# Side-chain replacements in a minibinder for an Adhaeribacter ACT domain

The target is an ACT domain-containing protein from Adhaeribacter.

Target sequence: MSTKSQNNDLLKTPDETNQYIFVVESEDSLHISIRLYNIFSRRRIPVLDFQTSRLNGGERQRMLIIIEETKENVLKLQSQLLRQVEVITVNLFEPVSEKTGF

Starting binder sequence: DLFFDLADLYDRLQTLRRRARRGEIEDEDFLTDEDLDALIAMVARAADRLEVAERRGEAPSRADRAIARILHRLARAAVEEMERALRRRQ

Backbone model:
């Protein structure tokens, strides 16, 4: 009458981290860029790259954000980024190769 | 010099925060108090990490350099936009 919980530990996903790329489209507002960066900063997640560019017409911007994290955490972060006001899309990609940059 | 540039941006951000808190600015180009506070804290931390490395005679880590470069870009853009908004209201 005792030994029940030992198998649950075997169901955890690996803690392996990888580089992930978020491509975020939002309204063209600098406060959105700052707010999104702070989401990573508060969690002490290293941001390896964060670039912004204006899209045609100037009402939208695109942010490219590269972080190193686990798959599980990046999926949670993707959801959190999508919930931010003025964010339109958040696409998640794995990097292809360090030799080619993006 | 990246540290010097961050220190300058920190000072300008503090000035802008002071003016915003006094109600001098109602402009959609201005950061909210929360976002401005967060940016100031992040810039200060990035500058401090660079200064610590220099005092030890070491190169800053790759991560600390990347963070500092990113925050330099973001903070510079924010400062220039807010300062421009202030000049426009003159």
């Amino acid at each position: 009458m005792s030994t029940k919980s030992q198998n649950n530990d075997l169901l955890k996903t690996p803690d392996e981290t990888n580089q992930y790329i978020f491509v975020v489209e939002s309204e063209d507002s600098l406060h959105i860029s700052i707010r999104l960066y702070n989401i990573f900063s508060r969690r002490r997640i290293p941001v390896l790259d964060f670039q912004t560019s204006r899209l045609n017409g100037g009402e939208r911007q695109r942010m490219l954000i590269i972080i190193e994290e686990t798959k599980e955490n990046v999926l949670k972060l993707q959801s959190q980024l999508l919930r931010q006001v003025e964010v339109i899309t958040v696409n998640l990609f794995e990097p292809v190769s360090e030799k080619t940059g993006f | 010099d990246l540290f010097f540039d961050l220190a300058d941006l920190y000072d300008r951000l503090q000035t802008l925060r002071r003016r915003a808190r006094r109600g001098e600015i109602e402009d959609e180009d201005f950061l909210t108090d929360e976002d401005l506070d967060a940016l100031i804290a992040m810039v200060a931390r990035a500058a401090d990490r660079l200064e610590v490395a220099e005092r030890r005679g070491e190169a800053p880590s790759r991560a600390d350099r990347a963070i500092a470069r990113i925050l330099h870009r973001l903070a510079r853009a924010a400062v220039e936009e807010m300062e421009r908004a202030l000049r426009r209201r003159q």

Every structure and binding outcome here is computed, and none has been measured experimentally.

## Candidate 1

What consequence do lysine in place of Ala66 and aspartate in place of Ala78, both in the binder's third helix, have for predicted binding? It becomes much weaker.

Originally, Ala66 grazes the target's Val47 and Leu48, and Ala78 rests against its Leu30. With charges beside these nonpolar residues, the binder cannot be placed reliably. Either replacement could be responsible. The starting design remains the current lead.

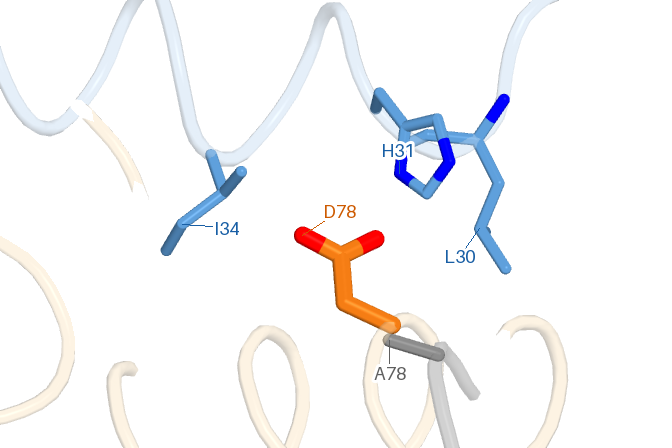
Aspartate in place of Ala78 near the target's Leu30, His31 and Ile34, with the old side chain gray, the new one orange and target residues blue. Here and below, any dashes link polar atoms that lie close in one sampled model; the text counts only contacts that most of the models share.

## Candidate 2

Is leucine in place of Ala38, in the binder's second helix, tolerated without loss of predicted affinity? No, affinity is lost.

The alanine only brushes the target's Asn38, and the leucine variant has no dependable binding position. A bulky, nonpolar side chain may fit poorly beside that polar residue. Alanine stays.

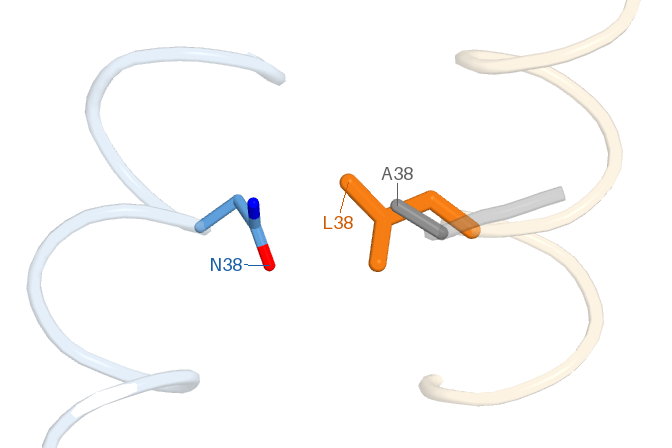
Leucine in place of Ala38 near the target's Asn38.

## Candidate 3

Which direction does predicted binding move with isoleucine in place of the binder's Leu74? Downward.

From the third helix, leucine lies against the target's aromatic Tyr37 and Phe50. With isoleucine, the arrangement of the complex becomes uncertain. The two residues are the same size, but isoleucine branches closer to the backbone, so shape probably matters here. Leucine stays.

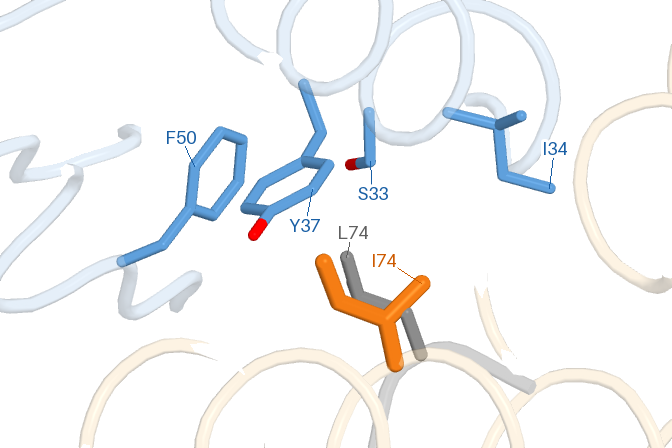
Isoleucine in place of Leu74 near the target's Ser33, Ile34, Tyr37 and Phe50.

## Candidate 4

What is glutamate in place of the binder's Asp35 likely to do to binding? The prediction is a large enhancement.

This second-helix aspartate forms a salt bridge with the target's Arg35. Glutamate keeps the bridge, adds a hydrogen bond to the target's His31 and nestles against both residues. Its extra methylene group seems to supply the necessary reach without changing the charge. This candidate becomes the current lead.

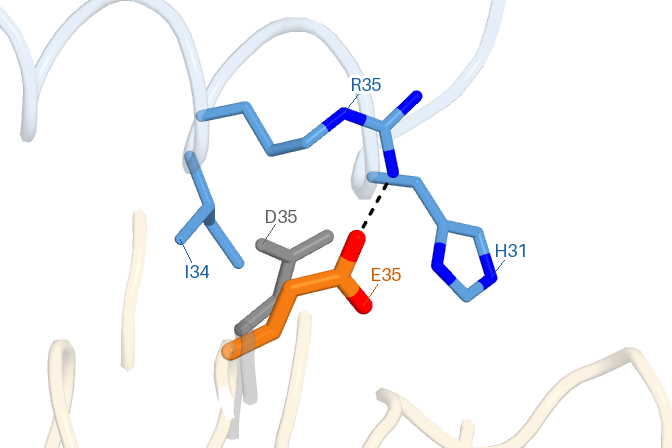
Glutamate in place of Asp35 near the target's His31, Ile34 and Arg35.

## Candidate 5

Is arginine in place of the binder's Ile67 predicted to be a gain, a loss or neutral for binding? A gain.

Isoleucine, in the third helix, lightly touches the target's Tyr37 and Val47, while arginine only skims Tyr37. A long, charged residue may suit a partly exposed position, but the contacts do not explain the improvement. Arg67 joins Glu35 in the current lead.

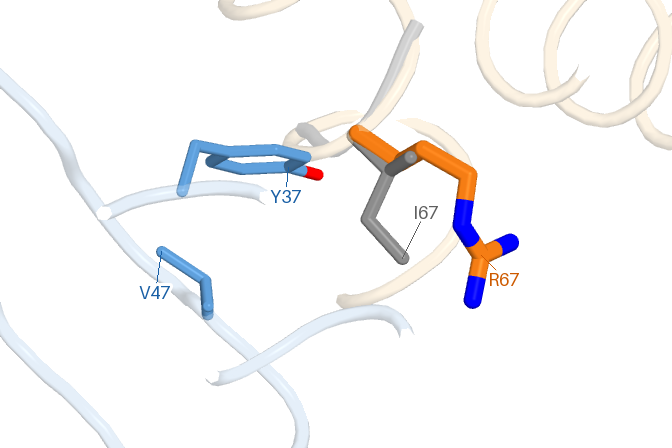
Arginine in place of Ile67 near the target's Tyr37 and Val47.

## Candidate 6

Is predicted binding lower or higher with aspartate in place of the binder's Glu35? Lower.

The shorter side chain retains the salt bridge to the target's Arg35 but loses its hydrogen bond and close fit with the target's His31. This reversal supports the idea that reach matters as well as charge. Glutamate stays.

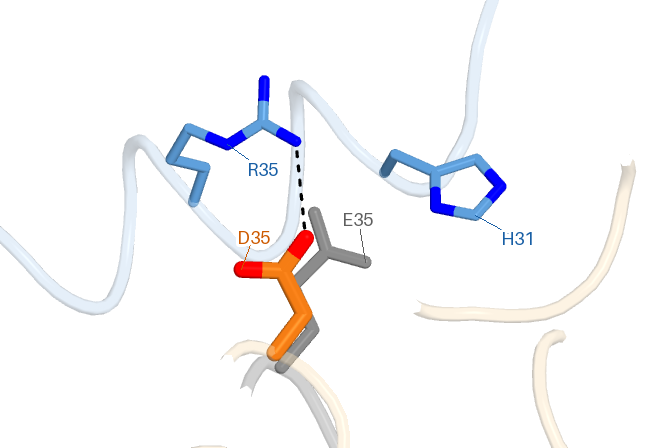
Aspartate in place of Glu35 near the target's His31 and Arg35.

## Candidate 7

What consequence does histidine in place of the binder's Ala78 have for modelled binding? It becomes far weaker.

Like alanine, histidine sits against the target's Leu30. It also meets the target's Ile34 and hydrogen-bonds to the Leu30 backbone. Elsewhere, the binder's Leu74 and Glu81 gain contacts, but its Met42 loses hold of the target's Asn38 and Ser41. The ring may shift the binder at a cost that outweighs these additions. Alanine stays.

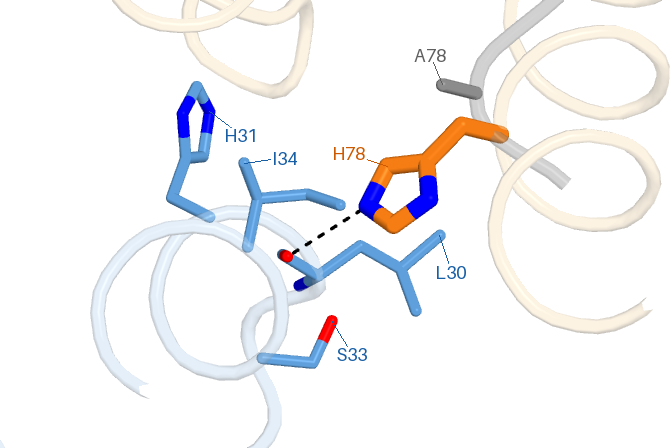
Histidine in place of Ala78 near the target's Leu30, His31, Ser33 and Ile34.

## Candidate 8

Is valine in place of the binder's Ala78 tolerated without loss of predicted affinity? No, the loss is large.

Alanine's snug contact with the target's Leu30 gives way to glancing contact with Leu30 and Ile34. The binder's Glu28 also loses its backbone hydrogen bond to the target's His31. Since valine is nonpolar, size looks a likelier problem than polarity. The current lead is unchanged.

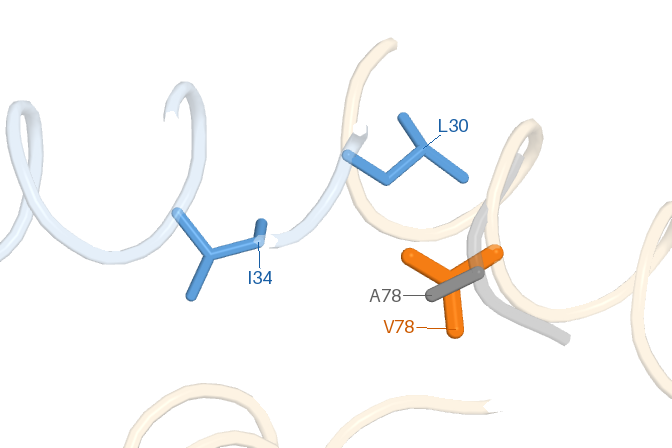
Valine in place of Ala78 near the target's Leu30 and Ile34.

## Candidate 9

Which direction does computed binding move with alanine in place of the binder's Ile70? Sharply downward.

This third-helix isoleucine fits against Tyr37 on the target's helix, Val47 in a loop, and Asp49 and Phe50 on a strand. Alanine only just reaches Tyr37 and Phe50, probably leaving a gap where a hydrophobic side chain is needed. Isoleucine stays.

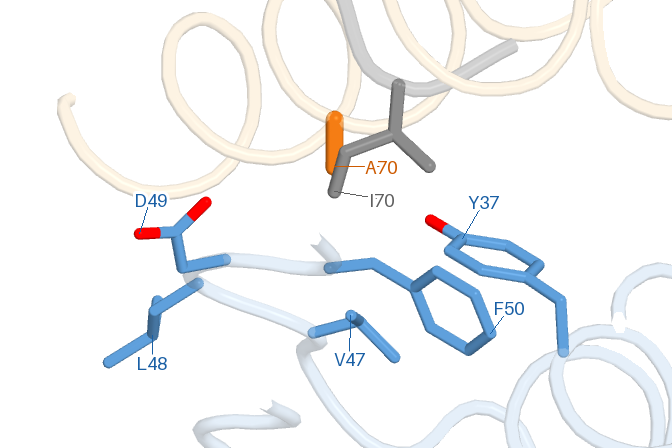
Alanine in place of Ile70 near the target's Tyr37, Val47, Leu48, Asp49 and Phe50.

## Candidate 10

What is valine in place of the binder's Arg67 likely to do to binding? It is predicted to diminish it.

Both residues graze the target's Tyr37, and valine also brushes its Val47, much as isoleucine does. Arginine thus outperforms both branched, nonpolar residues, though these faint contacts do not show why. The current lead keeps Arg67.

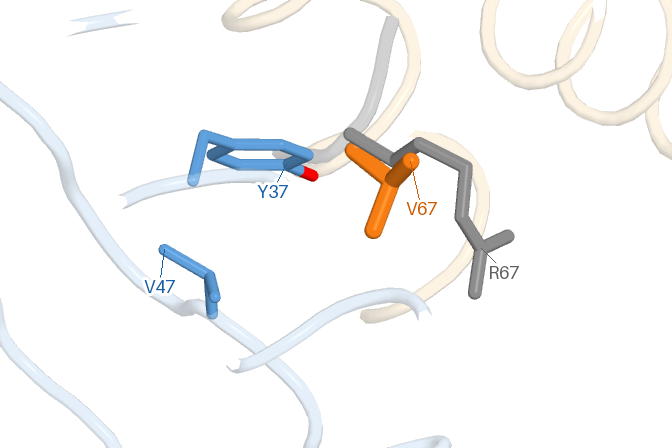
Valine in place of Arg67 near the target's Tyr37 and Val47.

## Candidate 11

Is alanine in place of the binder's Leu74 a gain, a loss or neutral for predicted binding? A large loss.

In the current lead, leucine presses against the target's Tyr37. With alanine, no trustworthy model of the complex emerges. Taken with the isoleucine result, this suggests that the position needs both leucine's bulk and its shape. Leucine stays.

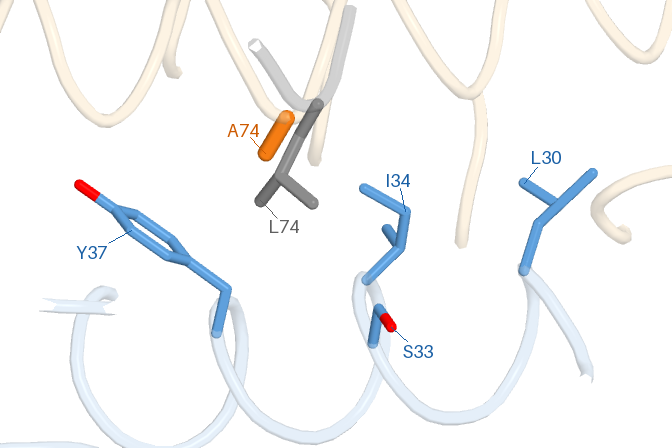
Alanine in place of Leu74 near the target's Leu30, Ser33, Ile34 and Tyr37.

## Candidate 12

Is predicted binding lower or higher with leucine in place of the binder's Phe30 and tryptophan in place of its Ala77? Neither; it is essentially the same.

The binder, however, sits differently. Before, Phe30, in a loop, makes a backbone hydrogen bond to the target's His31, and Ala77, in the third helix, rests on the target's Leu30. Afterward, the leucine grazes the target's Arg62 and the tryptophan lies against its Phe93. Similar outcomes can therefore conceal different interfaces. Neither replacement is kept.

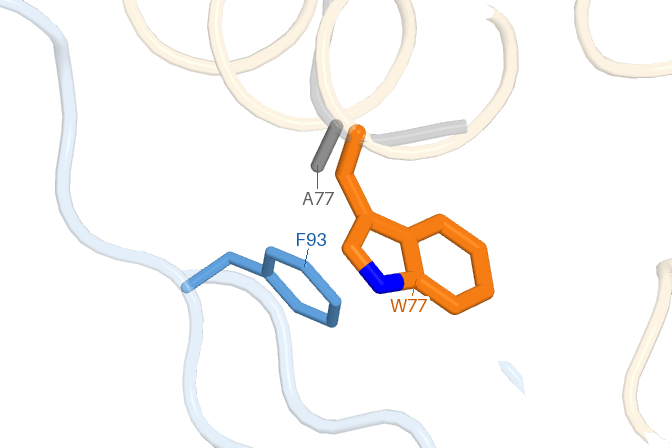
Tryptophan in place of Ala77 near the target's Phe93, with the old binder laid onto the new pose.

## Candidate 13

What consequence does arginine in place of the binder's Ala59 have for predicted binding? Essentially none.

Neither residue at this loop position keeps a lasting contact with the target. A salt bridge appears between the binder's Arg69 and the target's Asp49, without an evident benefit. The current lead is unchanged.

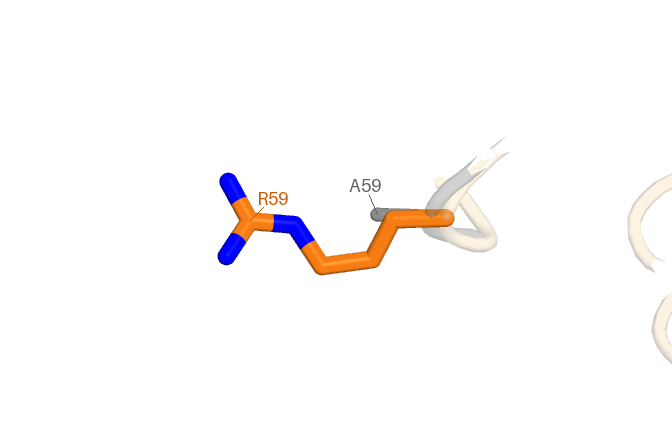
Arginine in place of Ala59, with no target residue close enough to be drawn.

## Candidate 14

Is leucine in place of the binder's Phe30, on its own, tolerated without loss of affinity? Yes, predicted affinity is about the same.

Leucine makes no persistent target contact, and the backbone hydrogen bonds from the binder's positions 28 and 30 to the target's His31 disappear. The binder's Arg69 gains a salt bridge with the target's Asp49. Either this compensates or the loop's bonds contribute little. Phenylalanine stays.

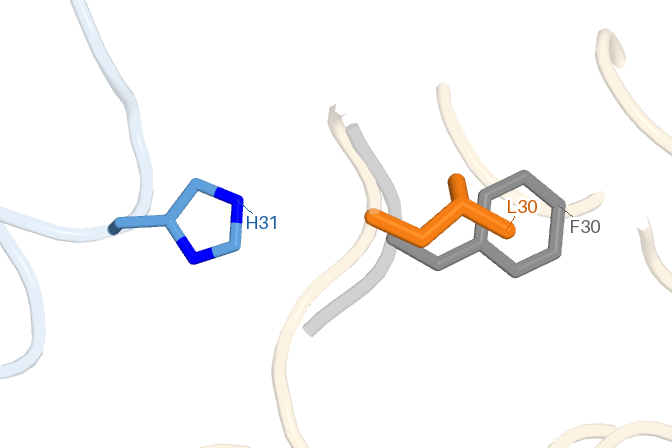
Leucine in place of Phe30 near the target's His31.

## Candidate 15

Which direction does modelled binding move with phenylalanine in place of the binder's Met42? Steeply downward.

From the second helix, both side chains lie against the target's Tyr37, Asn38 and Ser41. Other contacts shift: the target's Leu30 loses the binder's Ala77 and gains its Leu31 and Glu81. The contacts give no clear cause, but a rigid ring may fit less well than flexible methionine. Methionine stays.

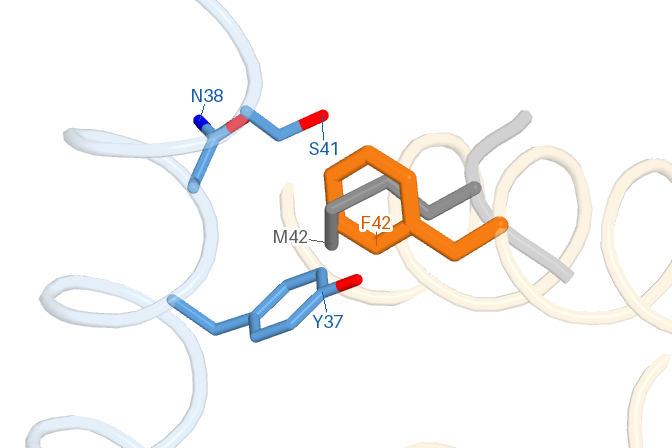
Phenylalanine in place of Met42 near the target's Tyr37, Asn38 and Ser41.

## Candidate 16

What are glycine in place of the binder's Ala41 and leucine in place of its Glu81 likely to do to binding? The prediction is that they enhance it.

Position 41, in the second helix, has no stable target contact with either residue. Position 81, in the third, brushes the target's Leu30 before and after. Leucine may be a better neighbour for that nonpolar residue than glutamate, but the contacts do not explain the gain, and neither replacement is tested alone. Both enter the current lead.

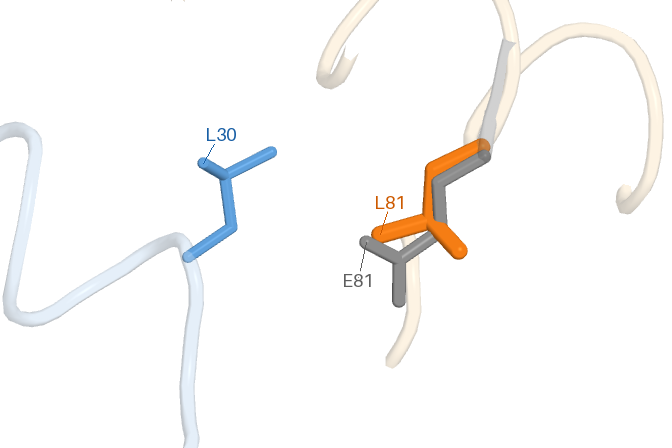
Leucine in place of Glu81 near the target's Leu30.

## Candidate 17

Is arginine in place of the binder's Ala66 a gain, a loss or neutral for computed binding? A loss.

Arginine retains alanine's contact with the target's Leu48 and adds a hydrogen bond to its backbone. The binder's Leu39 and Leu81 also settle against the target's Ile34 and Leu30, respectively. These additions leave the decline unexplained, though confining a long, charged side chain may be costly. Alanine stays.

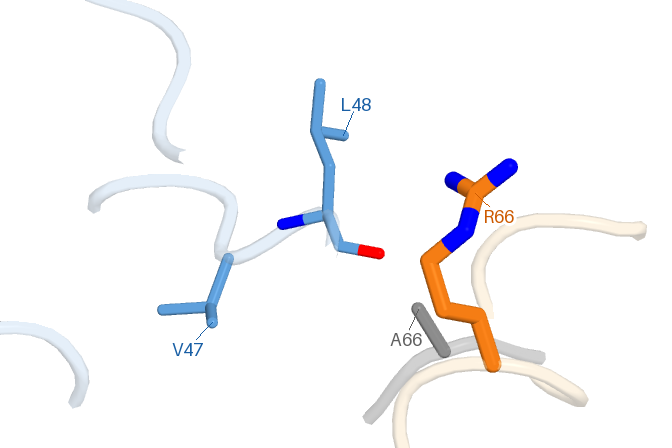
Arginine in place of Ala66 near the target's Val47 and Leu48.

## Candidate 18

Is predicted binding lower or higher with arginine in place of the binder's Glu35? Much lower.

The salt bridge to the target's Arg35 gives way to neighbouring positive charges, which presumably repel. The target's His31 also loses its contacts with this side chain and its backbone hydrogen bond with the binder's Glu28. Glutamate stays.

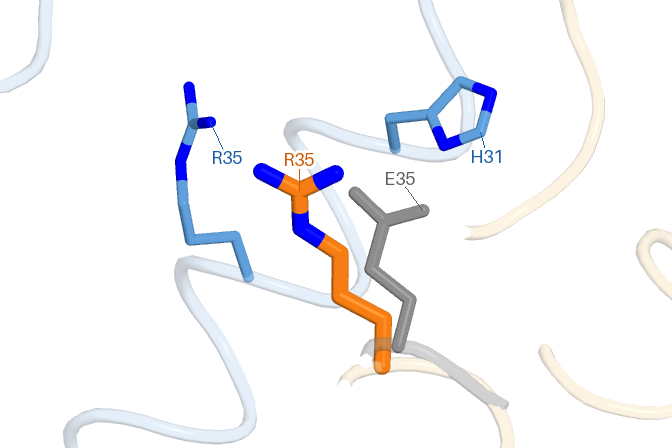
Arginine in place of Glu35 near the target's His31 and Arg35.

## Candidate 19

What consequence does glutamine in place of the binder's Ala78 have for predicted binding? It becomes much weaker.

In the current lead, alanine only skims the target's Leu30 and Ile34. Glutamine makes fuller contact with Leu30, but the binder's Glu35 no longer fits closely against the target's His31 and Arg35. As with histidine and valine, extra bulk here seems to disturb contacts elsewhere. Alanine stays.

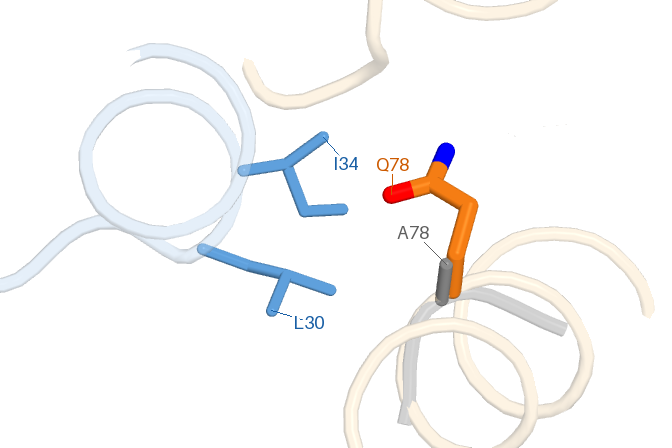
Glutamine in place of Ala78 near the target's Leu30 and Ile34.

## The best design and what the target wants

Candidate 16 is the best overall, with a confidently modelled interface and far better predicted binding than the starting design. It carries glutamate in place of Asp35, glycine in place of Ala41, arginine in place of Ile67 and leucine in place of Glu81.

Final binder sequence: DLFFDLADLYDRLQTLRRRARRGEIEDEDFLTDEELDALIGMVARAADRLEVAERRGEAPSRADRARARILHRLARAAVELMERALRRRQ

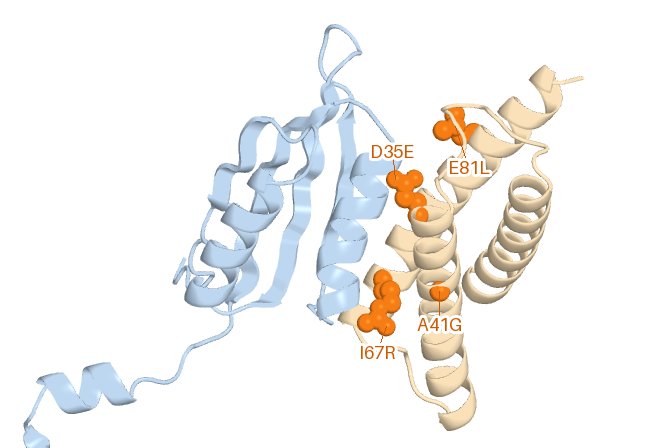
The whole final complex, with the target pale blue, the binder pale orange and side chains that differ from the start shown as orange spheres.

The predictions favor a well-fitted hydrophobic cluster around the target's Tyr37, supplied by the binder's Met42, Ile70, Leu71 and Leu74. Methionine is preferred to phenylalanine at 42, isoleucine to alanine at 70, and leucine to both isoleucine and alanine at 74. At binder position 35, they favor glutamate, which is negative enough to pair with the target's Arg35 and long enough to reach its His31.

Small residues are favored at binder positions 38, 66 and especially 78, where alanine beats every alternative tried. Arginine at 67 and the pairing of Gly41 with Leu81 are also favored, for unclear reasons. The binder's Leu31, against the target's His31 and Ile34, and its Arg73, bonded to the backbone of the target's Phe50, support the modelled interface but are not varied. Binder loop positions 30 and 59 tolerate the replacements tried.

The predictions argue against placing a positive charge opposite the target's Arg35, trimming the hydrophobic cluster, or enlarging those small residues merely to gain a local contact.